# Reading a minibinder's interface with a RovC-like domain

The surface this binder covers is built from helices: a patch of methionines, aromatic rings and other nonpolar side chains, bordered by several arginines and an aspartate. It belongs to a T6SS transcription factor RovC-like DNA binding domain-containing protein from Hyphomicrobiales.

The target sequence: MTPQQRRRFRLMMQAADGHSNGASYRDIAIALYGSKRVAADPWKTSALRDAVIGLVEGATAMIGGGYLQILRHRRRS

The starting minibinder, 87 residues long: PNIIPFSGGPLPEDPKDLLKLIESYSKKVKKAAPKMSKKDKKENRDYLNFKLALIKALFSDEKDEENIKKLEKVISLFDEMIELLKQ

Predicted complex (target, then binder):
């Protein structure tokens, strides 16, 4: 597992926790990146908003069945 | 609540801290399970399987024997929760 993939998995888990707890995407971004970075740009056009949406969509896909690919590949190797 | 989430913080790096988190989380899931609908139980099982898969991947390179024992307990707690929610 690459460092980038490890970072993405950890961020996805945090985003999934926030989303499942009813947090807004902006609140998730604050938890992941810090309030100072989130406040630096208008939210509707922020690259951080796009990043959080991607993480939540990735987590949703994994929850819907994508996790099986991780379990099967890891166990077989 | 449909999904019982972890805590609000990042996933612990240390297997000792991870075990403490999952022990606390499992108590919450077990307390909530009698109140869950069939749909809630399915959604929580999928959520738990997602978490378990990522945890297995993130900690797959652990070599310390005591940490491996802690991770085996973590997996056992996930299996218990998933089984509880199959009723």
């Amino acid at each position: 597992m690459t460092p980038q993939q490890r970072r993405r998995f950890r961020l996805m888990m945090q985003a999934a926790d926030g989303h499942s707890n009813g947090a807004s995407y902006r609140d998730i971004a604050i938890a992941l990146y810090g309030s100072k970075r989130v406040a630096a740009d208008p939210w509707k056009t922020s690259a951080l908003r796009d990043a959080v949406i991607g993480l939540v969509e990735g987590a949703t896909a994994m929850i819907g069945g994508g996790y099986l690919q991780i379990l099967r590949h890891r166990r077989r190797s | 609540p449909n999904i019982i989430p972890f805590s609000g913080g990042p996933l612990p790096e240390d297997p000792k801290d991870l075990l403490k988190l999952i022990e606390s989380y499992s108590k919450k899931v077990k307390k909530a399970a009698p109140k869950m609908s069939k749909k809630d139980k399915k959604e929580n099982r999928d959520y738990l399987n997602f978490k378990l898969a990522l945890i297995k991947a993130l900690f797959s390179d652990e070599k310390d024997e005591e940490n491996i024992k802690k991770l085996e307990k973590v997996i056992s707690l996930f299996d218990e929760m998933i089984e509880l929610l199959k009723q």

The binder lays its second helix across the patch, near target F9, M13, I63 and Y67, while its N-terminal loop runs past target R10, Q14, S20 and N21. All structures and binding outcomes here are computational predictions, and none has been measured.

Each step makes one or two mutations in the binder and compares the result with the parent sequence, meaning the best design up to that point.

## Helix 1 and the contacts around target R10

Does A33→I increase predicted binding, decrease it or leave it unchanged? It is essentially unchanged. Position 33 is in the binder's first helix, and neither alanine nor the bulkier isoleucine keeps in contact with the target. The parent sequence stays as it is.

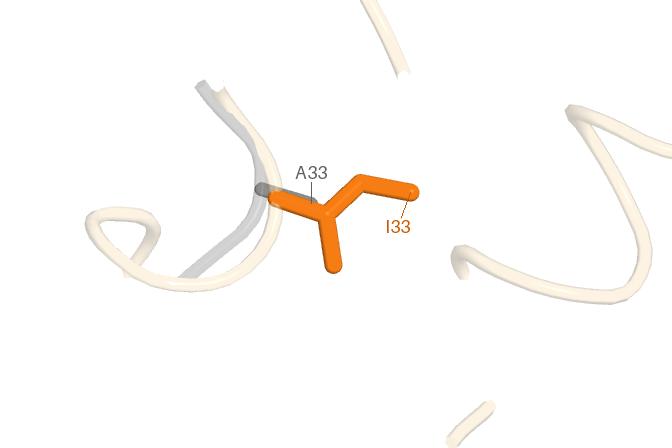
A33→I, with the old side chain in gray and the new one in orange; target residues, blue in these close-ups, are too distant to appear here. Throughout, dashed lines are the polar contacts of just the one model drawn; the text counts only contacts that most of the models share.

Is the E13→N variant predicted to bind worse? No, about equally. Binder E13, in the loop, lies against target R10 and forms a salt bridge with it. Asparagine replaces this with a hydrogen bond, and binder Y47 picks up another to the backbone of target D17. A neutral polar partner seems enough for this arginine, but it brings no gain, so E13 stays.

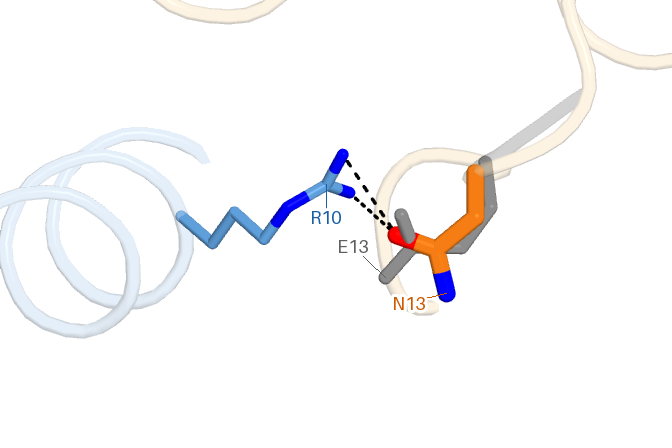
E13→N beside target R10.

Would you expect L58→E/F59→L to loosen the binder's hold? Yes, the predicted hold is far weaker, and the pair is dropped. Binder L58, on helix 2, nestles against target R6, F9 and R10, with its backbone hydrogen-bonded to R6. Glutamate trades all that for a salt bridge to R10, while binder E13 loses its own. Binder F59 only grazes R10, and leucine there makes no lasting contact. Losing the L58 packing is a plausible cause, though the two mutations are not separated.

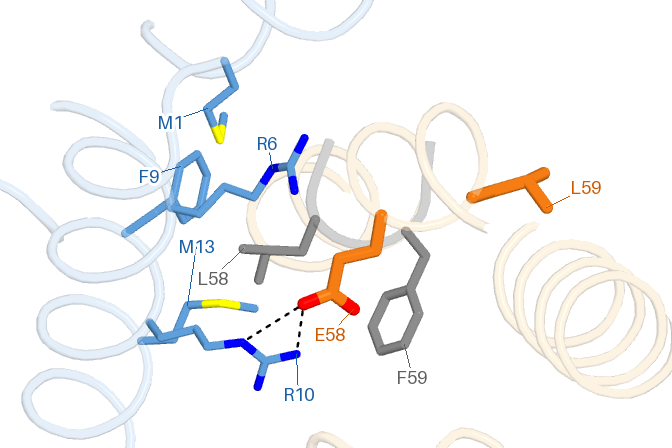
L58→E/F59→L with target M1, R6, F9, R10 and M13.

## The central patch and its polar border

Would F50→L bind better or worse than the parent sequence? Far worse, by prediction. Binder F50 sits on helix 2 amid target M13, A16, A59, M62 and I63, and with leucine the binder has no reliable modelled placement. Leucine is hydrophobic too, so the size and flat shape of the ring probably matter. F50 is kept.

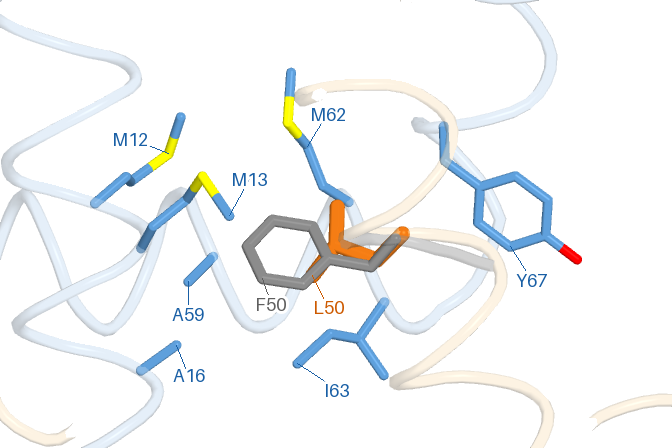
F50→L laid onto the parent's pose, among target residues including M13, A16, A59, M62 and I63.

Does predicted binding rise, fall or hold steady with E13→I? It falls sharply, and the mutation is discarded. Isoleucine only brushes target R10 and cannot replace the glutamate's salt bridge. Since asparagine was tolerated, this position seems to need a side chain that can accept a hydrogen bond from the arginine, charged or not.

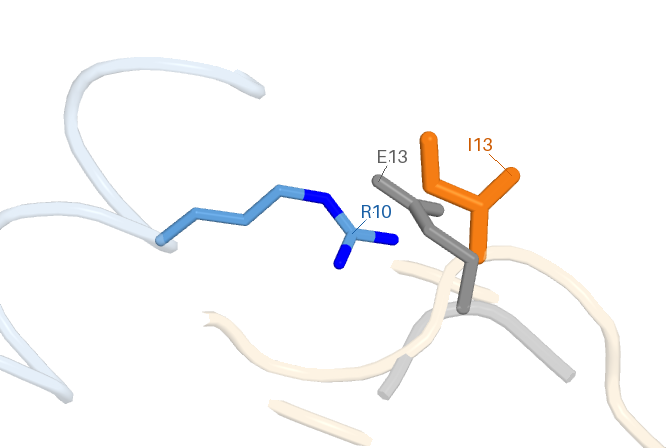
E13→I next to target R10.

Is K51→R going to bind worse? No, it is predicted to bind better, and it joins the parent sequence. On helix 2, binder K51 forms a salt bridge with target D17, touches target M13 and hydrogen-bonds to that residue's backbone. Arginine keeps only the salt bridge, and several other contacts disappear, including the hydrogen bond from binder Y47 to D17. Its flat guanidinium group may pair better with the aspartate, but the contacts alone do not explain the gain.

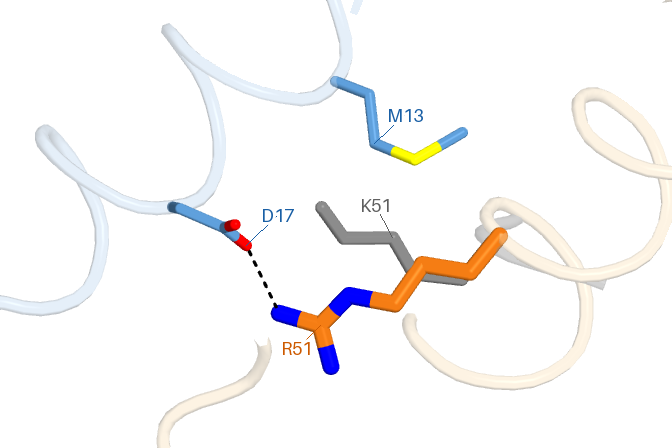
K51→R with target M13 and D17.

## The flanks of helix 2

Should N44→L loosen the hold? Yes, the model weakens it greatly and no longer settles on a dependable pose. Binder N44 is in helix 2 but has no lasting contact with the target, so the interface offers no explanation. It may help support the binder's own shape. The asparagine stays.

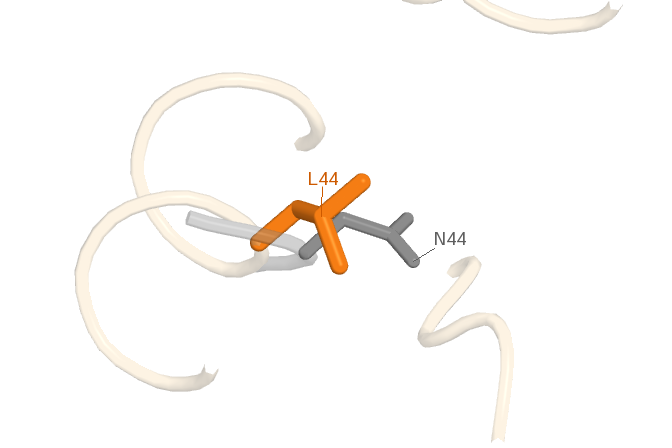
N44→L, with no target residue near enough to be drawn.

Does D61→E come out better or worse than the parent sequence? Neither; predicted binding is about the same. In the loop after helix 2, binder D61 skims target R6, and the longer glutamate skims target M1 instead. Neither acid engages firmly, and the parent sequence is unchanged.

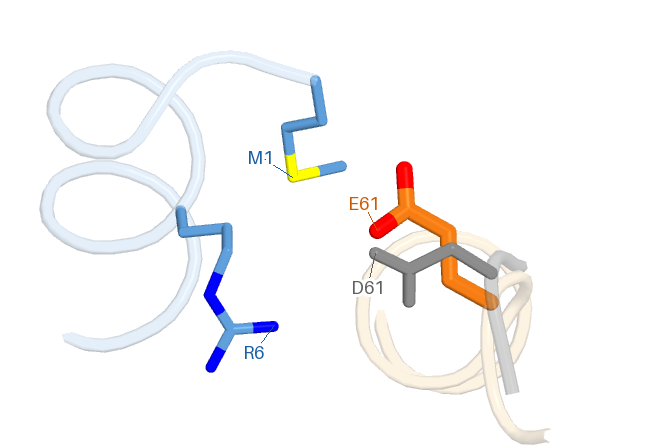
D61→E near target M1 and R6.

## Target D17 and the binder's N-terminal loop

Is predicted binding increased, decreased or unchanged by R51→F? Decreased. Phenylalanine rests against target M13 but gives up the salt bridge to target D17. Binder G8 gains a backbone hydrogen bond to D17, while binder F6 and A57 lose their contacts with target M13 and F9. Nonpolar packing apparently does not make up for the charge pair, and R51 remains.

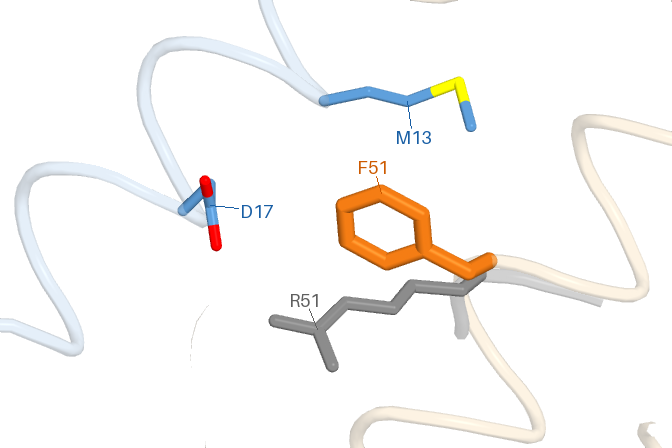
R51→F alongside target M13 and D17.

Will the I3→Q variant bind worse? Yes, the prediction is worse, so I3 stays. Near the start of the binder's loop, I3 leans on target S20, whereas glutamine makes only glancing contact with target S20 and N21. Binder Y47 gains hydrogen bonds to the target backbone at A16 and D17, yet the design still slips. A snug fit may count for more here than matching polar with polar.

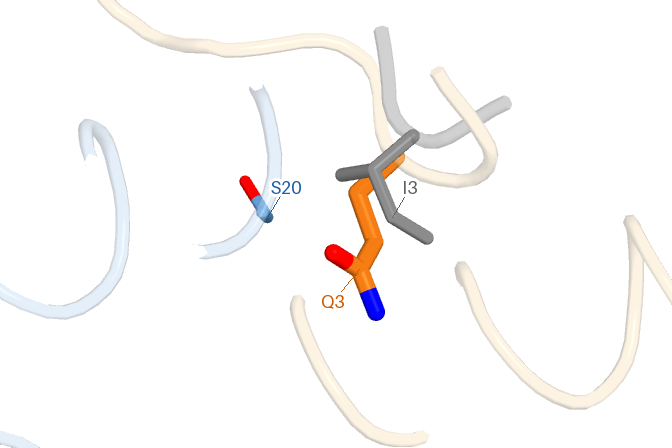
I3→Q beside target S20.

Would you expect S7→P/L11→R to weaken the grip? Yes, the predicted grip is much weaker, with no trustworthy pose, and neither mutation is kept. Binder S7 lightly touches target D17, while binder L11 lies against target M13 and hydrogen-bonds through its backbone to target R10. Proline restricts the loop and removes a backbone NH, and arginine puts positive charge near R10. Either could be responsible.

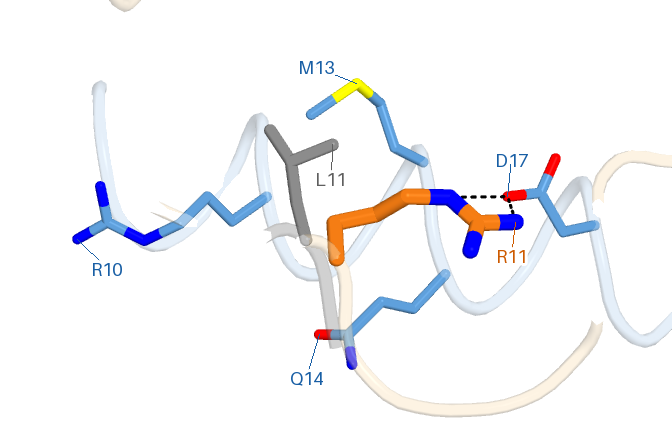
The L11→R mutation of this pair, with target R10, M13, Q14 and D17.

## Around target F9 and Q14

Would L58→G bind better or worse than the parent sequence? Far worse in the model. Glycine loses the leucine's contacts with target R6, F9 and R10, and the binder shifts, pulling its I3 off target S20 and its F6 off target M13. This time position 58 changes alone, supporting the idea that leucine anchors this end of the helix, though glycine may also destabilize the helix itself. L58 is retained.

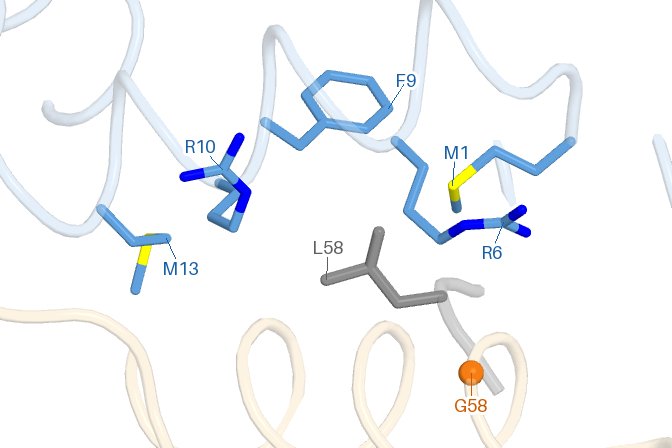
L58→G with target M1, R6, F9, R10 and M13.

Does G9→Q raise predicted binding, lower it or leave it alone? It lowers it a great deal, and is set aside. Both residues make only faint contact with target Q14, so the direct contacts say little. Elsewhere, binder F6 loses target M13 and binder Y47 loses target S20. The loop may need a backbone conformation that glycine adopts more easily than other residues.

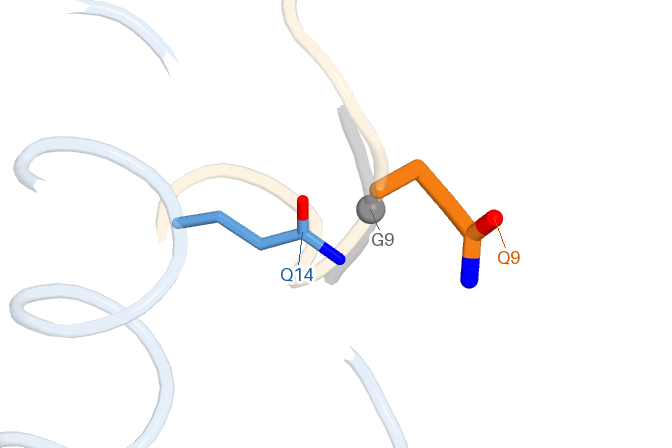
G9→Q near target Q14.

Is P10→A/A57→E predicted to bind worse? Yes, far worse, and the pair is not kept. In the binder's loop, P10 rests on target Q14, which alanine scarcely reaches. On helix 2, binder A57 sits against target F9, and glutamate extends to target M1 and I70 as well. That places a charge among nonpolar groups, which could be costly, although this step cannot divide the blame.

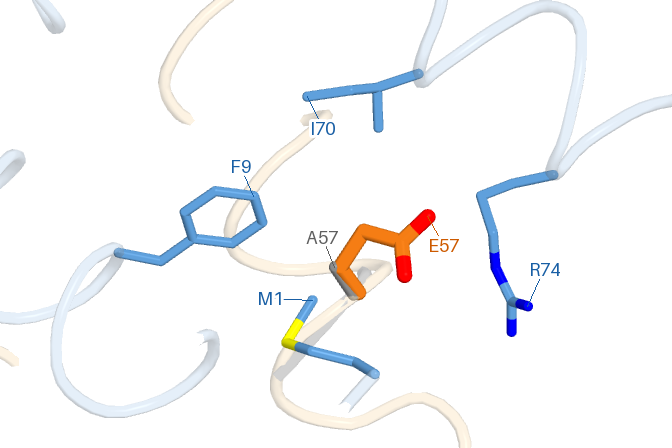
The A57→E mutation of this pair, with target M1, F9, I70 and R74.

## The rim from target Y67 to R74

Should P10→A/K56→Y loosen the hold? No, it is predicted to tighten it, and both mutations enter the parent sequence. Alanine again scarcely reaches target Q14. Binder K56, on helix 2, makes no lasting contact, but tyrosine lies against target R74, and an aromatic ring is a more natural neighbor for arginine than lysine is. Binder L52 and A53 also gain contact with target L71 and I70, and binder D46 hydrogen-bonds to target Y67.

Neither mutation is tested alone. Still, P10→A appears in both pairs, which points to A57→E as the likelier problem in the previous step.

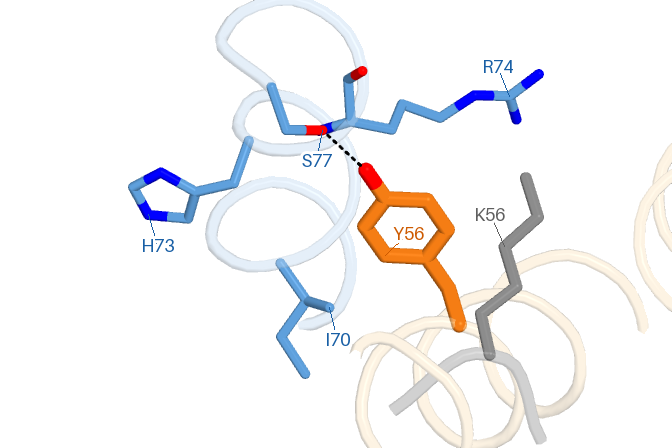
The K56→Y mutation of this pair, with target I70, H73, R74 and S77.

Does L52→E bind better or worse than this parent sequence? Far worse, according to the prediction, so L52 stays. The leucine on helix 2 touches target L71, while glutamate forms a salt bridge with target R74 instead. Binder D46 also loses its hydrogen bond to target Y67. An exposed salt bridge, competing with water, is probably poor payment for the lost hydrophobic contact.

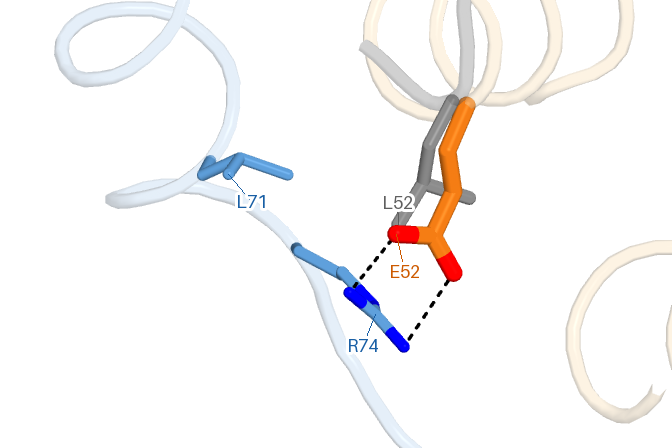
L52→E with target L71 and R74.

## Near target N21, I63 and D17

Is predicted binding increased, decreased or unchanged with P5→K? Unchanged, more or less. In the current parent sequence, binder P5 only grazes target N21, and lysine settles against it more fully. Binder F6 swaps its packing against target D17 for a backbone hydrogen bond. These adjustments bring no clear benefit, and P5 is retained.

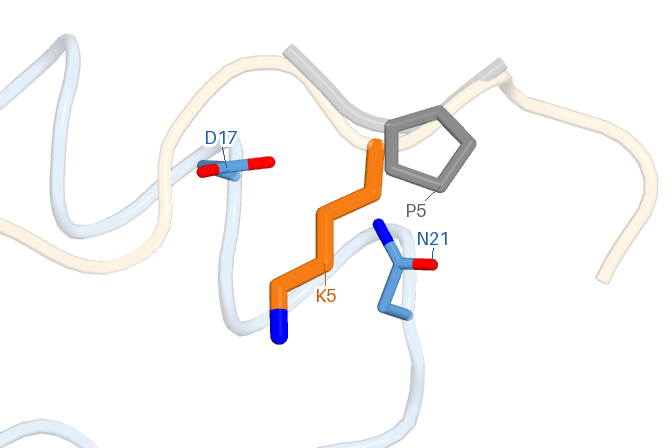
P5→K near target D17 and N21.

Is the D46→K variant going to bind worse? No, the model has it binding better, and it becomes the parent sequence. On helix 2, binder D46 hydrogen-bonds to target Y67, whereas lysine merely brushes target I63 and Y67. Farther away, binder P5 closes on target N21, and the backbones of binder F6 and G8 hydrogen-bond to target D17. The benefit may be indirect, but similar bonds appear in variants that do not improve, so the cause is uncertain.

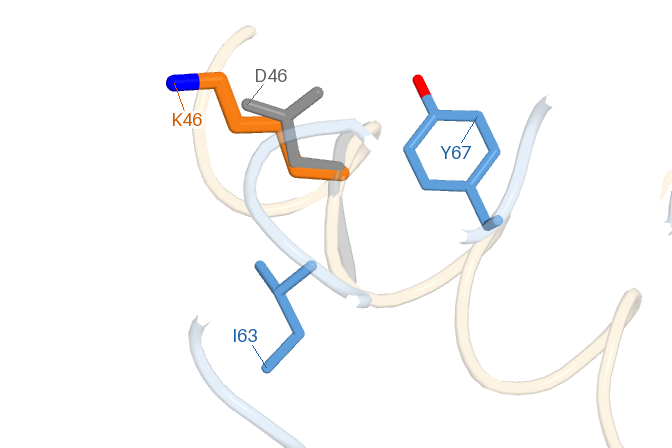
D46→K beside target I63 and Y67.

Would you expect R51→E to loosen the hold? Yes, the predicted hold is far weaker, and no convincing pose emerges. Glutamate would put a negative charge where arginine forms its salt bridge with target D17, probably turning attraction into repulsion. That fits the whole series at position 51: arginine beats lysine, while phenylalanine and especially glutamate fall behind arginine. R51 stays.

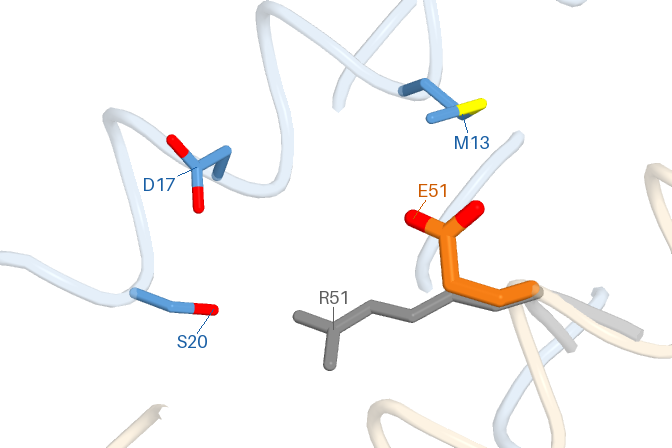
R51→E with target M13, D17 and S20.

## What this target wants from a binder

The best design carries P10→A/D46→K/K51→R/K56→Y. It is predicted to bind far better than the starting design, with a confidently modelled interface.

Its sequence: PNIIPFSGGALPEDPKDLLKLIESYSKKVKKAAPKMSKKDKKENRKYLNFRLALIYALFSDEKDEENIKKLEKVISLFDEMIELLKQ

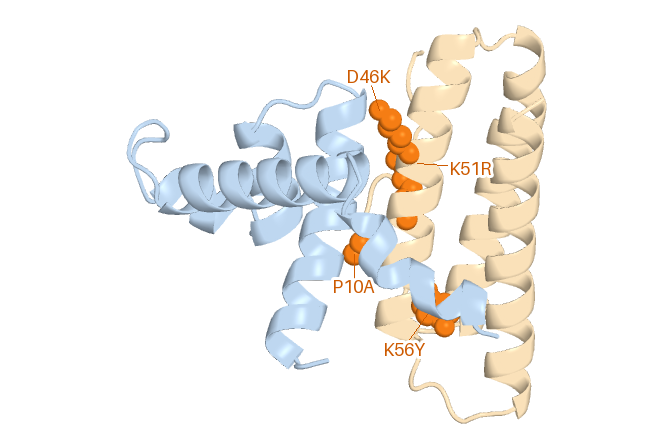
The whole final complex, with the target in pale blue, the binder in pale orange and the side chains that differ from the start as orange spheres.

The predictions favor a hydrophobic face on helix 2. Binder F50 supplies an aromatic ring for the patch around target M13, M62 and I63, binder L58 covers target R6, F9 and R10, and binder L52 meets target L71. Binder A53, L54 and A57 complete that face, with alanine the safer choice at 57.

Around it, they favor arginine at binder position 51 for target D17, and a hydrogen-bond acceptor such as glutamate or asparagine at binder position 13 for target R10. Lysine at binder position 46 helps, and tyrosine at 56, against target R74, probably does too, though it arrives together with P10→A. In the binder's loop, they favor keeping I3, G9 and the S7 and L11 pair.

The predictions argue against shrinking F50 or L58, placing an acid opposite target D17, and trading hydrophobic contacts for salt bridges to the target's arginines. They also caution against assuming that a residue with little target contact is free to change: the binder tolerates the mutations at A33 and D61, but those at N44 and G9 are very costly.